# Substitutions in a minibinder against an SCP2 domain-containing protein

A helical tyrosine, flanked by leucines, stands out at this site on an SCP2 domain-containing protein from Neobacillus massiliamazoniensis. Arginines and a glutamate lie nearby. Every structure and binding outcome below comes from computation, with no experimental measurement.

Target sequence: MDEAVQTFINELKGREDLLQLVTNTEFQLSFFCGNQIFRMAFQNGDVFLLYEEDELLMNNKISGKQKELEELLEGKETLRSLMRKKQLMVSAPFRTILLLESIFYLTKASGSLREII

Starting minibinder, 92 residues: MSVGELLADLIRALFNSDEDVVLSPPPLFLLRAAAVQRVDDEELSDAAKSLARALLRLDEEDEDTATFEIDGKKFTIEYDDENERLRIKREQ

Modelled complex:
């Protein structure tokens, strides 16, 4: 889990084309995996690791087993597919779920935004 | 490329051709994210807002079709969940 979260953050930070999608986004995301919690923040067009909850940011939560959370972060399964299979539980506004699904998928997709359209 | 440019480019494609616009991943996910990010942006054109709202209704209501209108012209969005393919068609 820790490696999957760090890898996702590092890859998204290198995708300036995708960071445009989070320019107006301000929230935190907590992954609950057994007794462990992994957190990241989306703020000011950036993504970065949080070591403790930020009480000023809306907290979105994803809970599941390590395998399913890693499949999400590695872009092997979409967020809504995992939700439909009941392999992940999500506490977030629906539009936030849509944004997160796209970000998790697109971070592992090849090519730039220009090449995609 | 800005998120607003993406929606505007799609609108131009819809108006510059009689052909349907078809989107699959990755562009489908990019368009969905753009809609989420920009739907409440006051600087977004009315046309782009209309498109973004229709895209979001499709997902929010878990339906395979949605309609929208730009300058009196009607469009239908059809989503094929099995093939992960979105199609935007002009009516008439």
């Amino acid at each position: 889990m820790d490696e999957a979260v760090q890898t996702f953050i590092n890859e998204l930070k290198g995708r300036e084309d995708l960071l445009q999608l989070v320019t107006n986004t301000e929230f935190q995301l907590s992954f609950f995996c057994g007794n462990q919690i992994f957190r990241m923040a989306f703020q000011n067009g950036d993504v970065f690791l949080l070591y403790e909850e930020d009480e000023l940011l809306m907290n979105n939560k994803i809970s599941g087993k390590q395998k399913e959370l890693e499949e999400l972060l590695e872009g092997k399964e979409t967020l809504r597919s995992l939700m439909r299979k009941k392999q992940l539980m999500v506490s977030a506004p629906f539009r936030t779920i849509l944004l997160l699904e796209s970000i998790f998928y697109l971070t592992k997709a090849s090519g730039s935004l220009r090449e995609i359209i | 490329m800005s998120v607003g440019e993406l929606l505007a480019d799609l609108i131009r494609a819809l108006f510059n051709s009689d052909e349907d616009v078809v989107l699959s991943p990755p562009p489908l996910f990019l368009l969905r994210a753009a809609a989420v990010q920009r739907v409440d942006d006051e600087e977004l054109s009315d046309a782009a807002k209309s498109l973004a709202r229709a895209l979001l209704r499709l997902d929010e209501e878990d339906e395979d079709t949605a309609t929208f209108e730009i300058d009196g012209k009607k469009f239908t969005i059809e989503y094929d969940d099995e093939n992960e393919r979105l199609r935007i068609k002009r009516e008439q």

The binder's second helix lies against the target's Leu21, Leu98, Tyr105 and Leu106, while acidic residues in and around its third helix meet the target's Arg80 and Arg95. Each variant makes its substitutions in the current lead, initially the starting binder, and is compared with it.

## 1. Leu30 to Thr and Gln37 to His

Both positions are in the binder's second helix. Leu30 contacts the target's Leu21, Leu106 and Leu113, and Gln37 also rests against Leu21. Per the model, the pair probably lowers affinity greatly. The binder can no longer be placed reliably. Losing leucine from a hydrophobic patch is a plausible cause, but the substitutions cannot be separated.

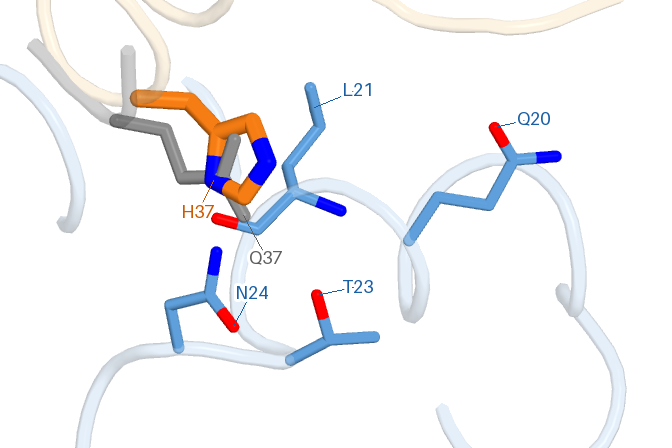
Gln37 to His near the target's Gln20, Leu21, Thr23 and Asn24, with the old side chain gray, the new one orange and target residues blue. These views use one predicted model apiece and draw its polar contacts as dashes; only those that persist from model to model count as bonds in the text.

## 2. Leu56 to Arg

Leu56, in the third helix, only grazes the target's Arg95 and Leu98. Predicted affinity for this variant falls sharply, and no dependable complex emerges. A positive charge beside the target's Arg95 may be unwelcome, or the leucine may support the binder's own fold.

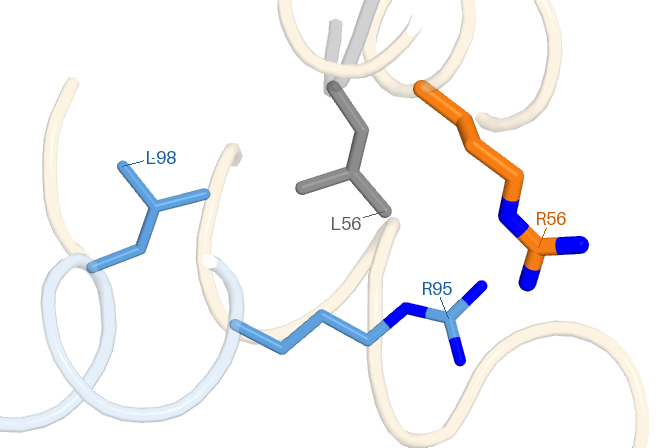
Leu56 to Arg, with the target's Arg95 and Leu98.

## 3. Ala33 to Val

Ala33, in the second helix, sits against the target's Leu21. In the valine variant, the modelled association is weaker than in the current lead. Valine keeps that contact and reaches the target's Leu99, but its branched side chain may crowd the interface or suit the helix less well.

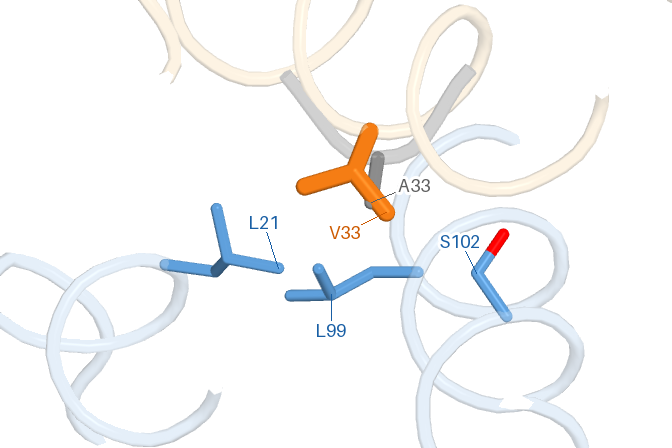
Ala33 to Val, with the target's Leu21, Leu99 and Ser102.

## 4. Leu6 to Val

Leu6, in the first helix, has no persistent contact with the target. With valine in place, predicted binding is stronger, and this variant becomes the current lead. Valine makes no lasting contact either. The binder's Phe29 gains the target's Thr78, while its Leu30 and Gln37 lose their packing against Leu21, suggesting an indirect adjustment of fit.

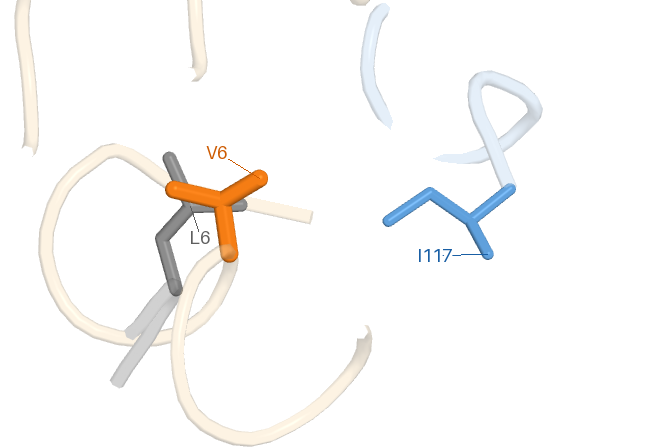
Leu6 to Val, with the target's Ile117.

## 5. Leu30 to Met

In the current lead, Leu30 nestles against the target's Leu106 and Leu113. On evaluation, the methionine variant is predicted to bind more weakly. Methionine only brushes the target's Leu18, Leu21 and Leu106. Both side chains are hydrophobic, so leucine's compact, branched shape probably matters.

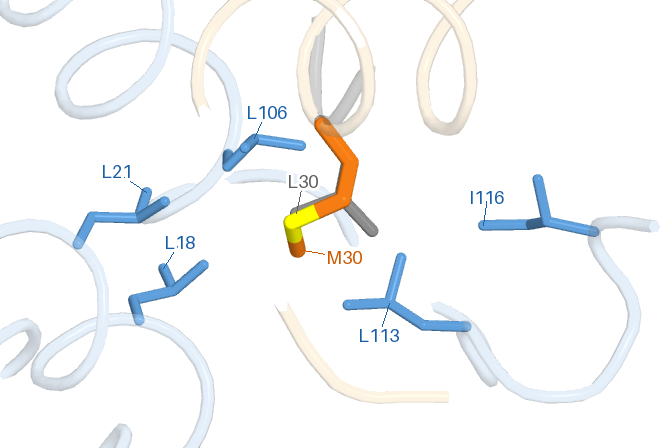
Leu30 to Met, with the target's Leu18, Leu21, Leu106, Leu113 and Ile116.

## 6. Leu10 to Ala

Leu10, in the first helix, lightly touches the target's Ile117. Per the model, alanine here probably lowers affinity. That contact disappears, as does a hydrogen bond from the binder's Gln37 to the target's Leu21 backbone. New salt bridges elsewhere apparently fail to offset the loss of hydrophobic bulk.

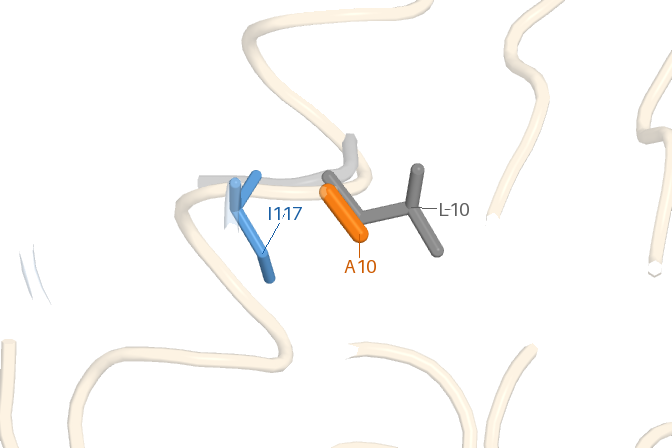
Leu10 to Ala, with the target's Ile117.

## 7. Phe29 to Arg

Phe29, in the second helix, contacts the target's Thr78, Glu101, Ser102, Tyr105 and Leu106, with a backbone hydrogen bond to Ser102. Predicted affinity for the arginine variant drops steeply. Arginine keeps the hydrogen bond and forms a salt bridge with Glu101, but approaches the target's like-charged Arg80. The ion pair seems a poor replacement for an aromatic ring.

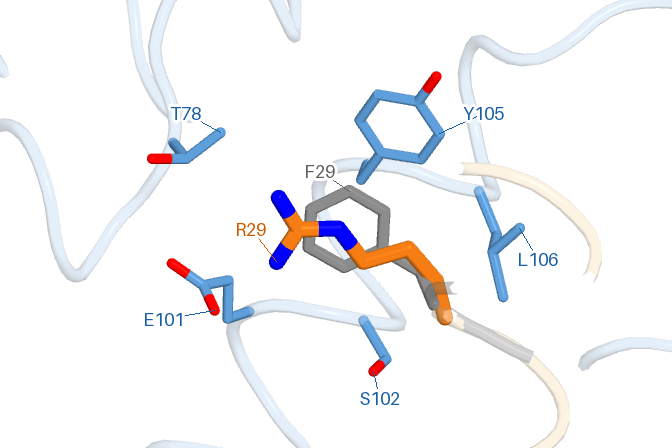
Phe29 to Arg, with the target's Thr78, Glu101, Ser102, Tyr105 and Leu106.

## 8. Pro26 to Glu and Val39 to Glu

At opposite ends of the second helix, Pro26 rests against the target's Tyr105 and Ala109, and Val39 skims its Arg95. In this variant, the computed interaction is weaker than in the current lead. Glu39 forms a salt bridge with Arg95, while Glu26 keeps Ala109 but loses Tyr105. The lost ring contact may outweigh the bridge, though neither substitution is tested alone.

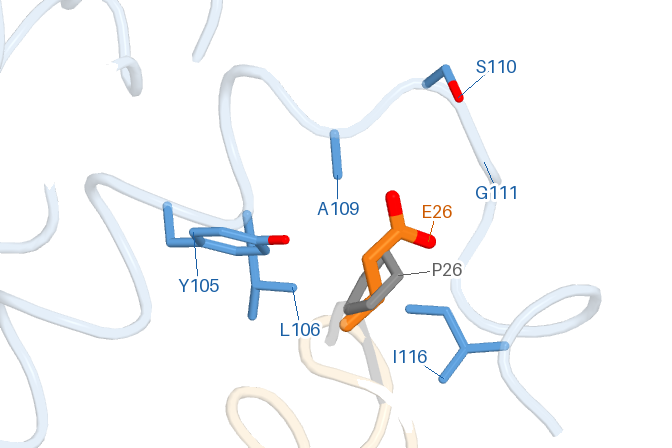
Pro26 to Glu, with the target's Tyr105, Leu106, Ala109 and Ile116.

## 9. Ser2 to Asn

Ser2, in the binder's opening loop, makes glancing contact with the target's Gln20. With asparagine in place, binding is predicted to weaken. The contact stays marginal, and small shifts elsewhere offer no clear explanation.

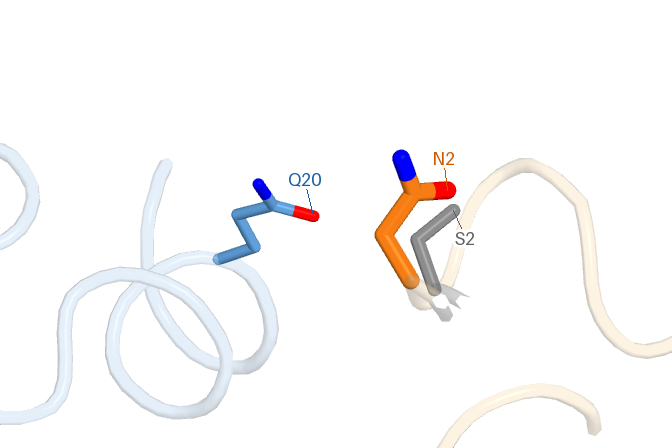
Ser2 to Asn, with the target's Gln20.

## 10. Leu30 to Ala and Glu60 to Trp

Leu30 meets the target's Leu106 and Leu113, while Glu60, in the third helix, lies against its Phe94 and pairs with its Arg95. This double variant is expected to bind more weakly than the current lead.

Ala30 scarcely reaches the leucines. Trp60 contacts the target's Leu98 and makes a backbone hydrogen bond with Arg80, but the Arg95 bridge is gone. The binder's Asp59 also loses Arg80, Phe94 and Leu98. Either disrupted patch could account for the decline.

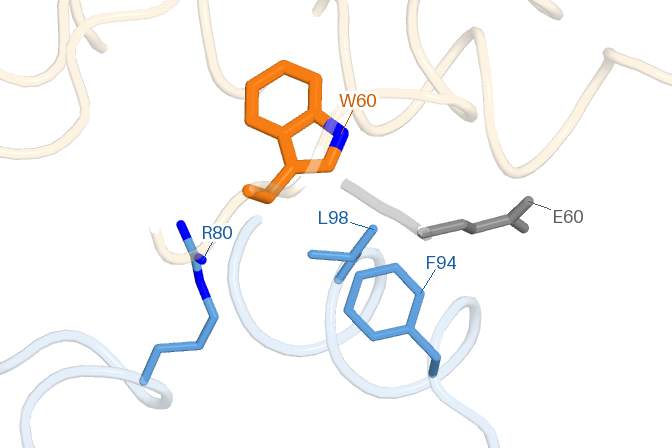
Glu60 to Trp, with the old binder overlaid on the new pose and the target's Arg80, Phe94 and Leu98.

## 11. Leu56 to Ala and Asp81 to Glu

Leu56 lies at the fringe of the target's Arg95 and Leu98, and Asp81, in a binder loop, just reaches its Arg84. Per the model, these substitutions probably reduce affinity drastically. The binder's placement becomes uncertain. Given variant 2, removal of Leu56 is the likelier cause, although Glu81 may contribute.

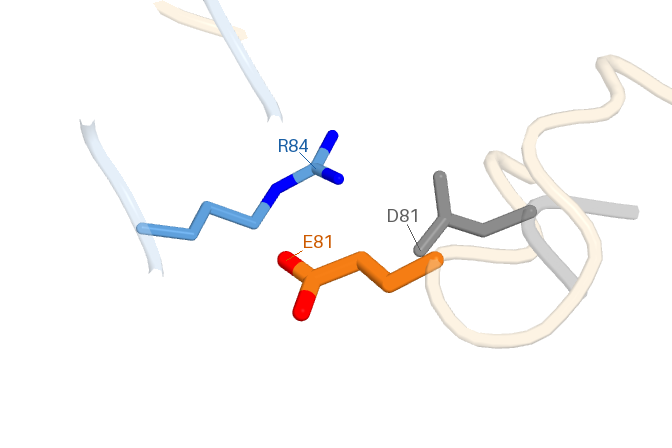
Asp81 to Glu, with the target's Arg84.

## 12. Ala48 to Ser

Ala48, in the third helix, makes no sustained target contact. Predicted affinity for the serine variant rises, and it becomes the current lead, retaining Val6. Serine also stays clear of the target. The binder's Arg32 gains a salt bridge with the target's Glu101, and its Leu30 loses Leu113. That bridge also appears in variants with weaker predicted binding, so the gain remains unexplained.

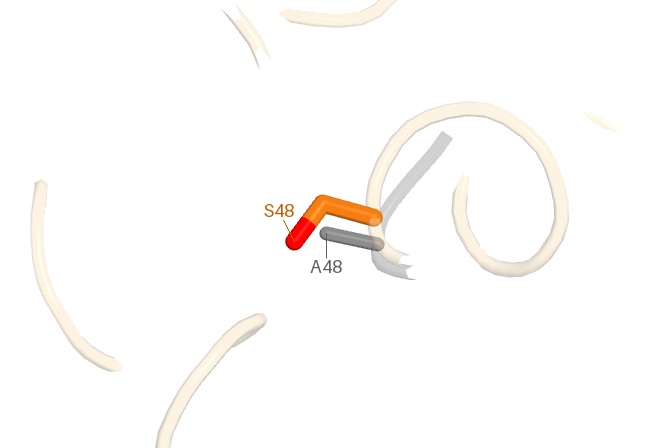
Ala48 to Ser, with no target residue near enough to be drawn.

## 13. Val3 to Thr

Val3, in the first helix, sits against the target's Gln20 and Leu21. In the threonine variant, the modelled interaction is weaker than in the current lead. Only a faint Leu21 contact remains at this position. Threonine resembles valine in shape, so its hydroxyl probably suits this patch less well than a methyl group.

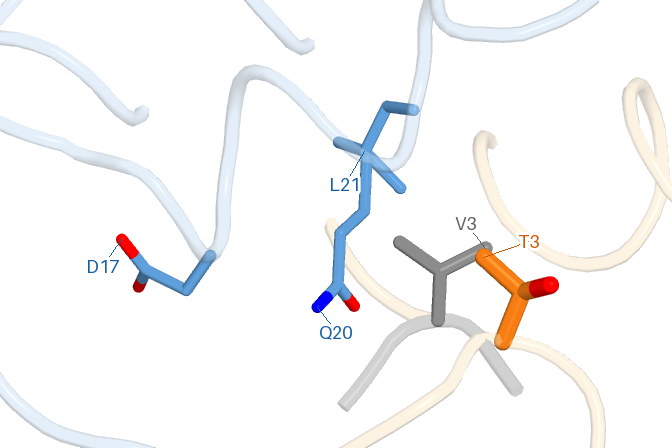
Val3 to Thr, with the target's Asp17, Gln20 and Leu21.

## 14. Phe29 to Leu

Phe29 lies across the target's Glu101, Ser102, Tyr105 and Leu106. With leucine in place, predicted binding is much weaker. Leucine keeps the backbone hydrogen bond to Ser102 but loses Leu106, and the binder's Gln37 loses hydrogen bonds to the target's Leu21 backbone and Thr25. Together with variant 7, this suggests that position 29 needs a broad, flat ring.

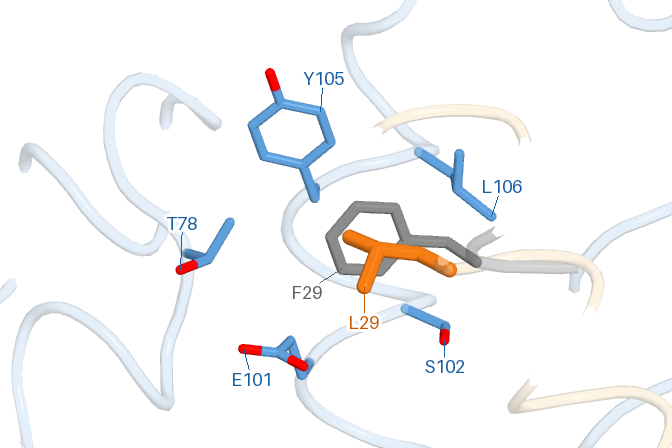
Phe29 to Leu, with the target's Thr78, Glu101, Ser102, Tyr105 and Leu106.

## 15. Pro25 to Ile

Pro25, in the loop before the second helix, leans on the target's Tyr105. This variant is computed to bind far more weakly than the current lead. Isoleucine still meets Tyr105, but the binder's Pro26 loses the target's Ala109. Proline's rigidity may hold this stretch in register.

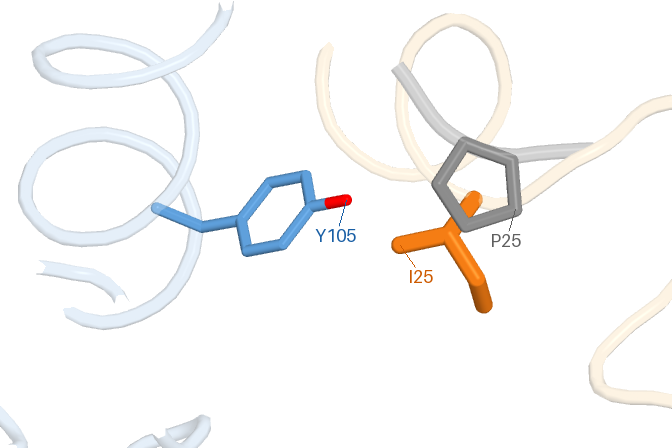
Pro25 to Ile, with the target's Tyr105.

## 16. Val21 to Gly

The binder's Val21, in its first strand, grazes the target's Ile117. Per the model, glycine here probably lowers affinity severely. That contact vanishes, and the binder's Met1 and Val3 lose the target's Ile116 and Gln20, respectively, as other contacts form. Glycine may loosen the strand and the packing around it.

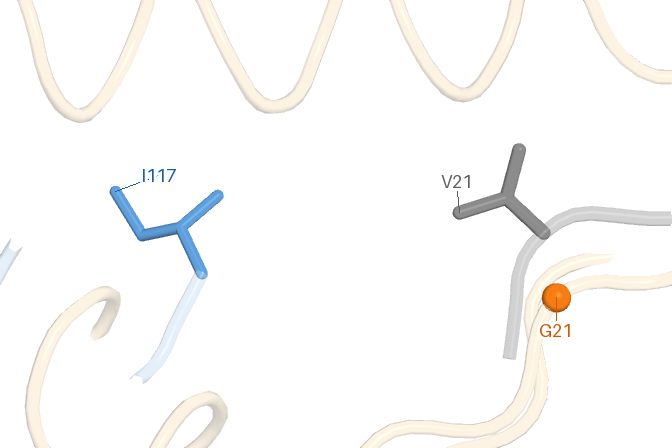
Val21 to Gly, with the target's Ile117.

## 17. Phe29 to Tyr and Leu56 to Glu

Phe29 covers the target's Glu101, Ser102, Tyr105 and Leu106, while Leu56 brushes its Arg95 and Leu98. Predicted affinity for this variant falls a long way. Tyr29 preserves the ring's contacts and Glu56 forms a salt bridge with Arg95, but the binder's Val3 loses the target's Gln20 and Leu21. Variants 2 and 11 cast suspicion on the loss of Leu56.

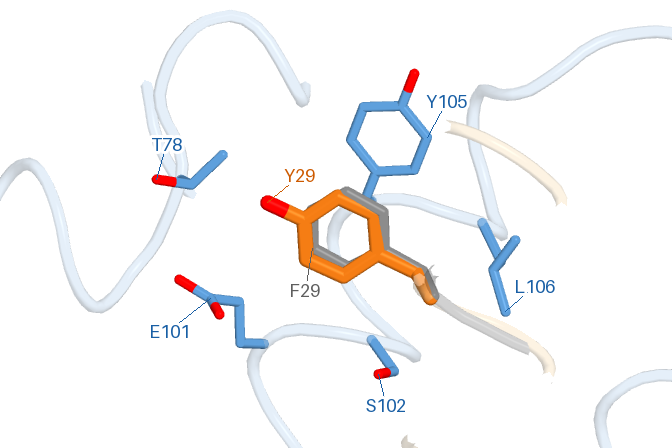
Phe29 to Tyr, with the target's Thr78, Glu101, Ser102, Tyr105 and Leu106.

## 18. Phe29 to Tyr and Asp59 to Glu

Phe29 occupies the same patch beside the target's Tyr105. Asp59, in the third helix, pairs with the target's Arg80 and contacts its Phe94 and Leu98. In this variant, the modelled interaction is stronger than in the current lead, and both substitutions are kept.

Each new residue retains its predecessor's contacts, while the binder's Arg32 and Asp40 lose salt bridges to the target's Glu101 and Arg95. The contacts do not explain the gain, and neither substitution can claim it alone. Tyrosine is tolerated here, which further implicates Glu56 in variant 17.

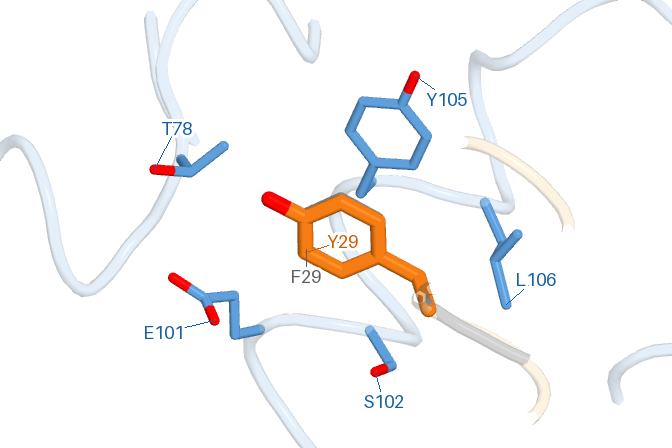
Phe29 to Tyr, with the target's Thr78, Glu101, Ser102, Tyr105 and Leu106.

## The resulting design

Variant 18 is the best overall, carrying Leu6 to Val, Phe29 to Tyr, Ala48 to Ser and Asp59 to Glu. Its interface is modelled with confidence, and its predicted binding is far stronger than the starting binder's.

Final sequence: MSVGEVLADLIRALFNSDEDVVLSPPPLYLLRAAAVQRVDDEELSDASKSLARALLRLEEEDEDTATFEIDGKKFTIEYDDENERLRIKREQ

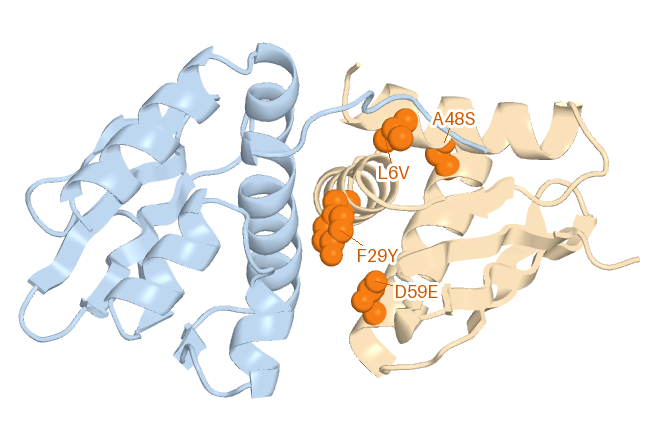
The final complex, with the target pale blue, the binder pale orange and side chains that differ from the start as orange spheres.

## What the target wants from a binder

The predictions favor an aromatic ring, phenylalanine or tyrosine, at binder position 29, against the target's Glu101, Ser102, Tyr105 and Leu106. Around it, they favor prolines at 25 and probably 26 beside the target's Tyr105, and leucine at 30 against its Leu106. Near the target's Leu21, the binder's nonpolar Val3 and small Ala33 are preferred, and its Gln37 supplies hydrogen bonds. Acidic residues at binder positions 59 and 60 complement the target's Arg80 and Arg95 while lying against its Phe94.

The predictions also favor keeping the binder's hydrophobic Leu10, Val21 and Leu56, however modest their target contacts, along with Val6 and Ser48, which seem to act indirectly. They argue against losing the ring at 29, putting valine at 33, or trading hydrophobic side chains for charged ones merely to gain a salt bridge.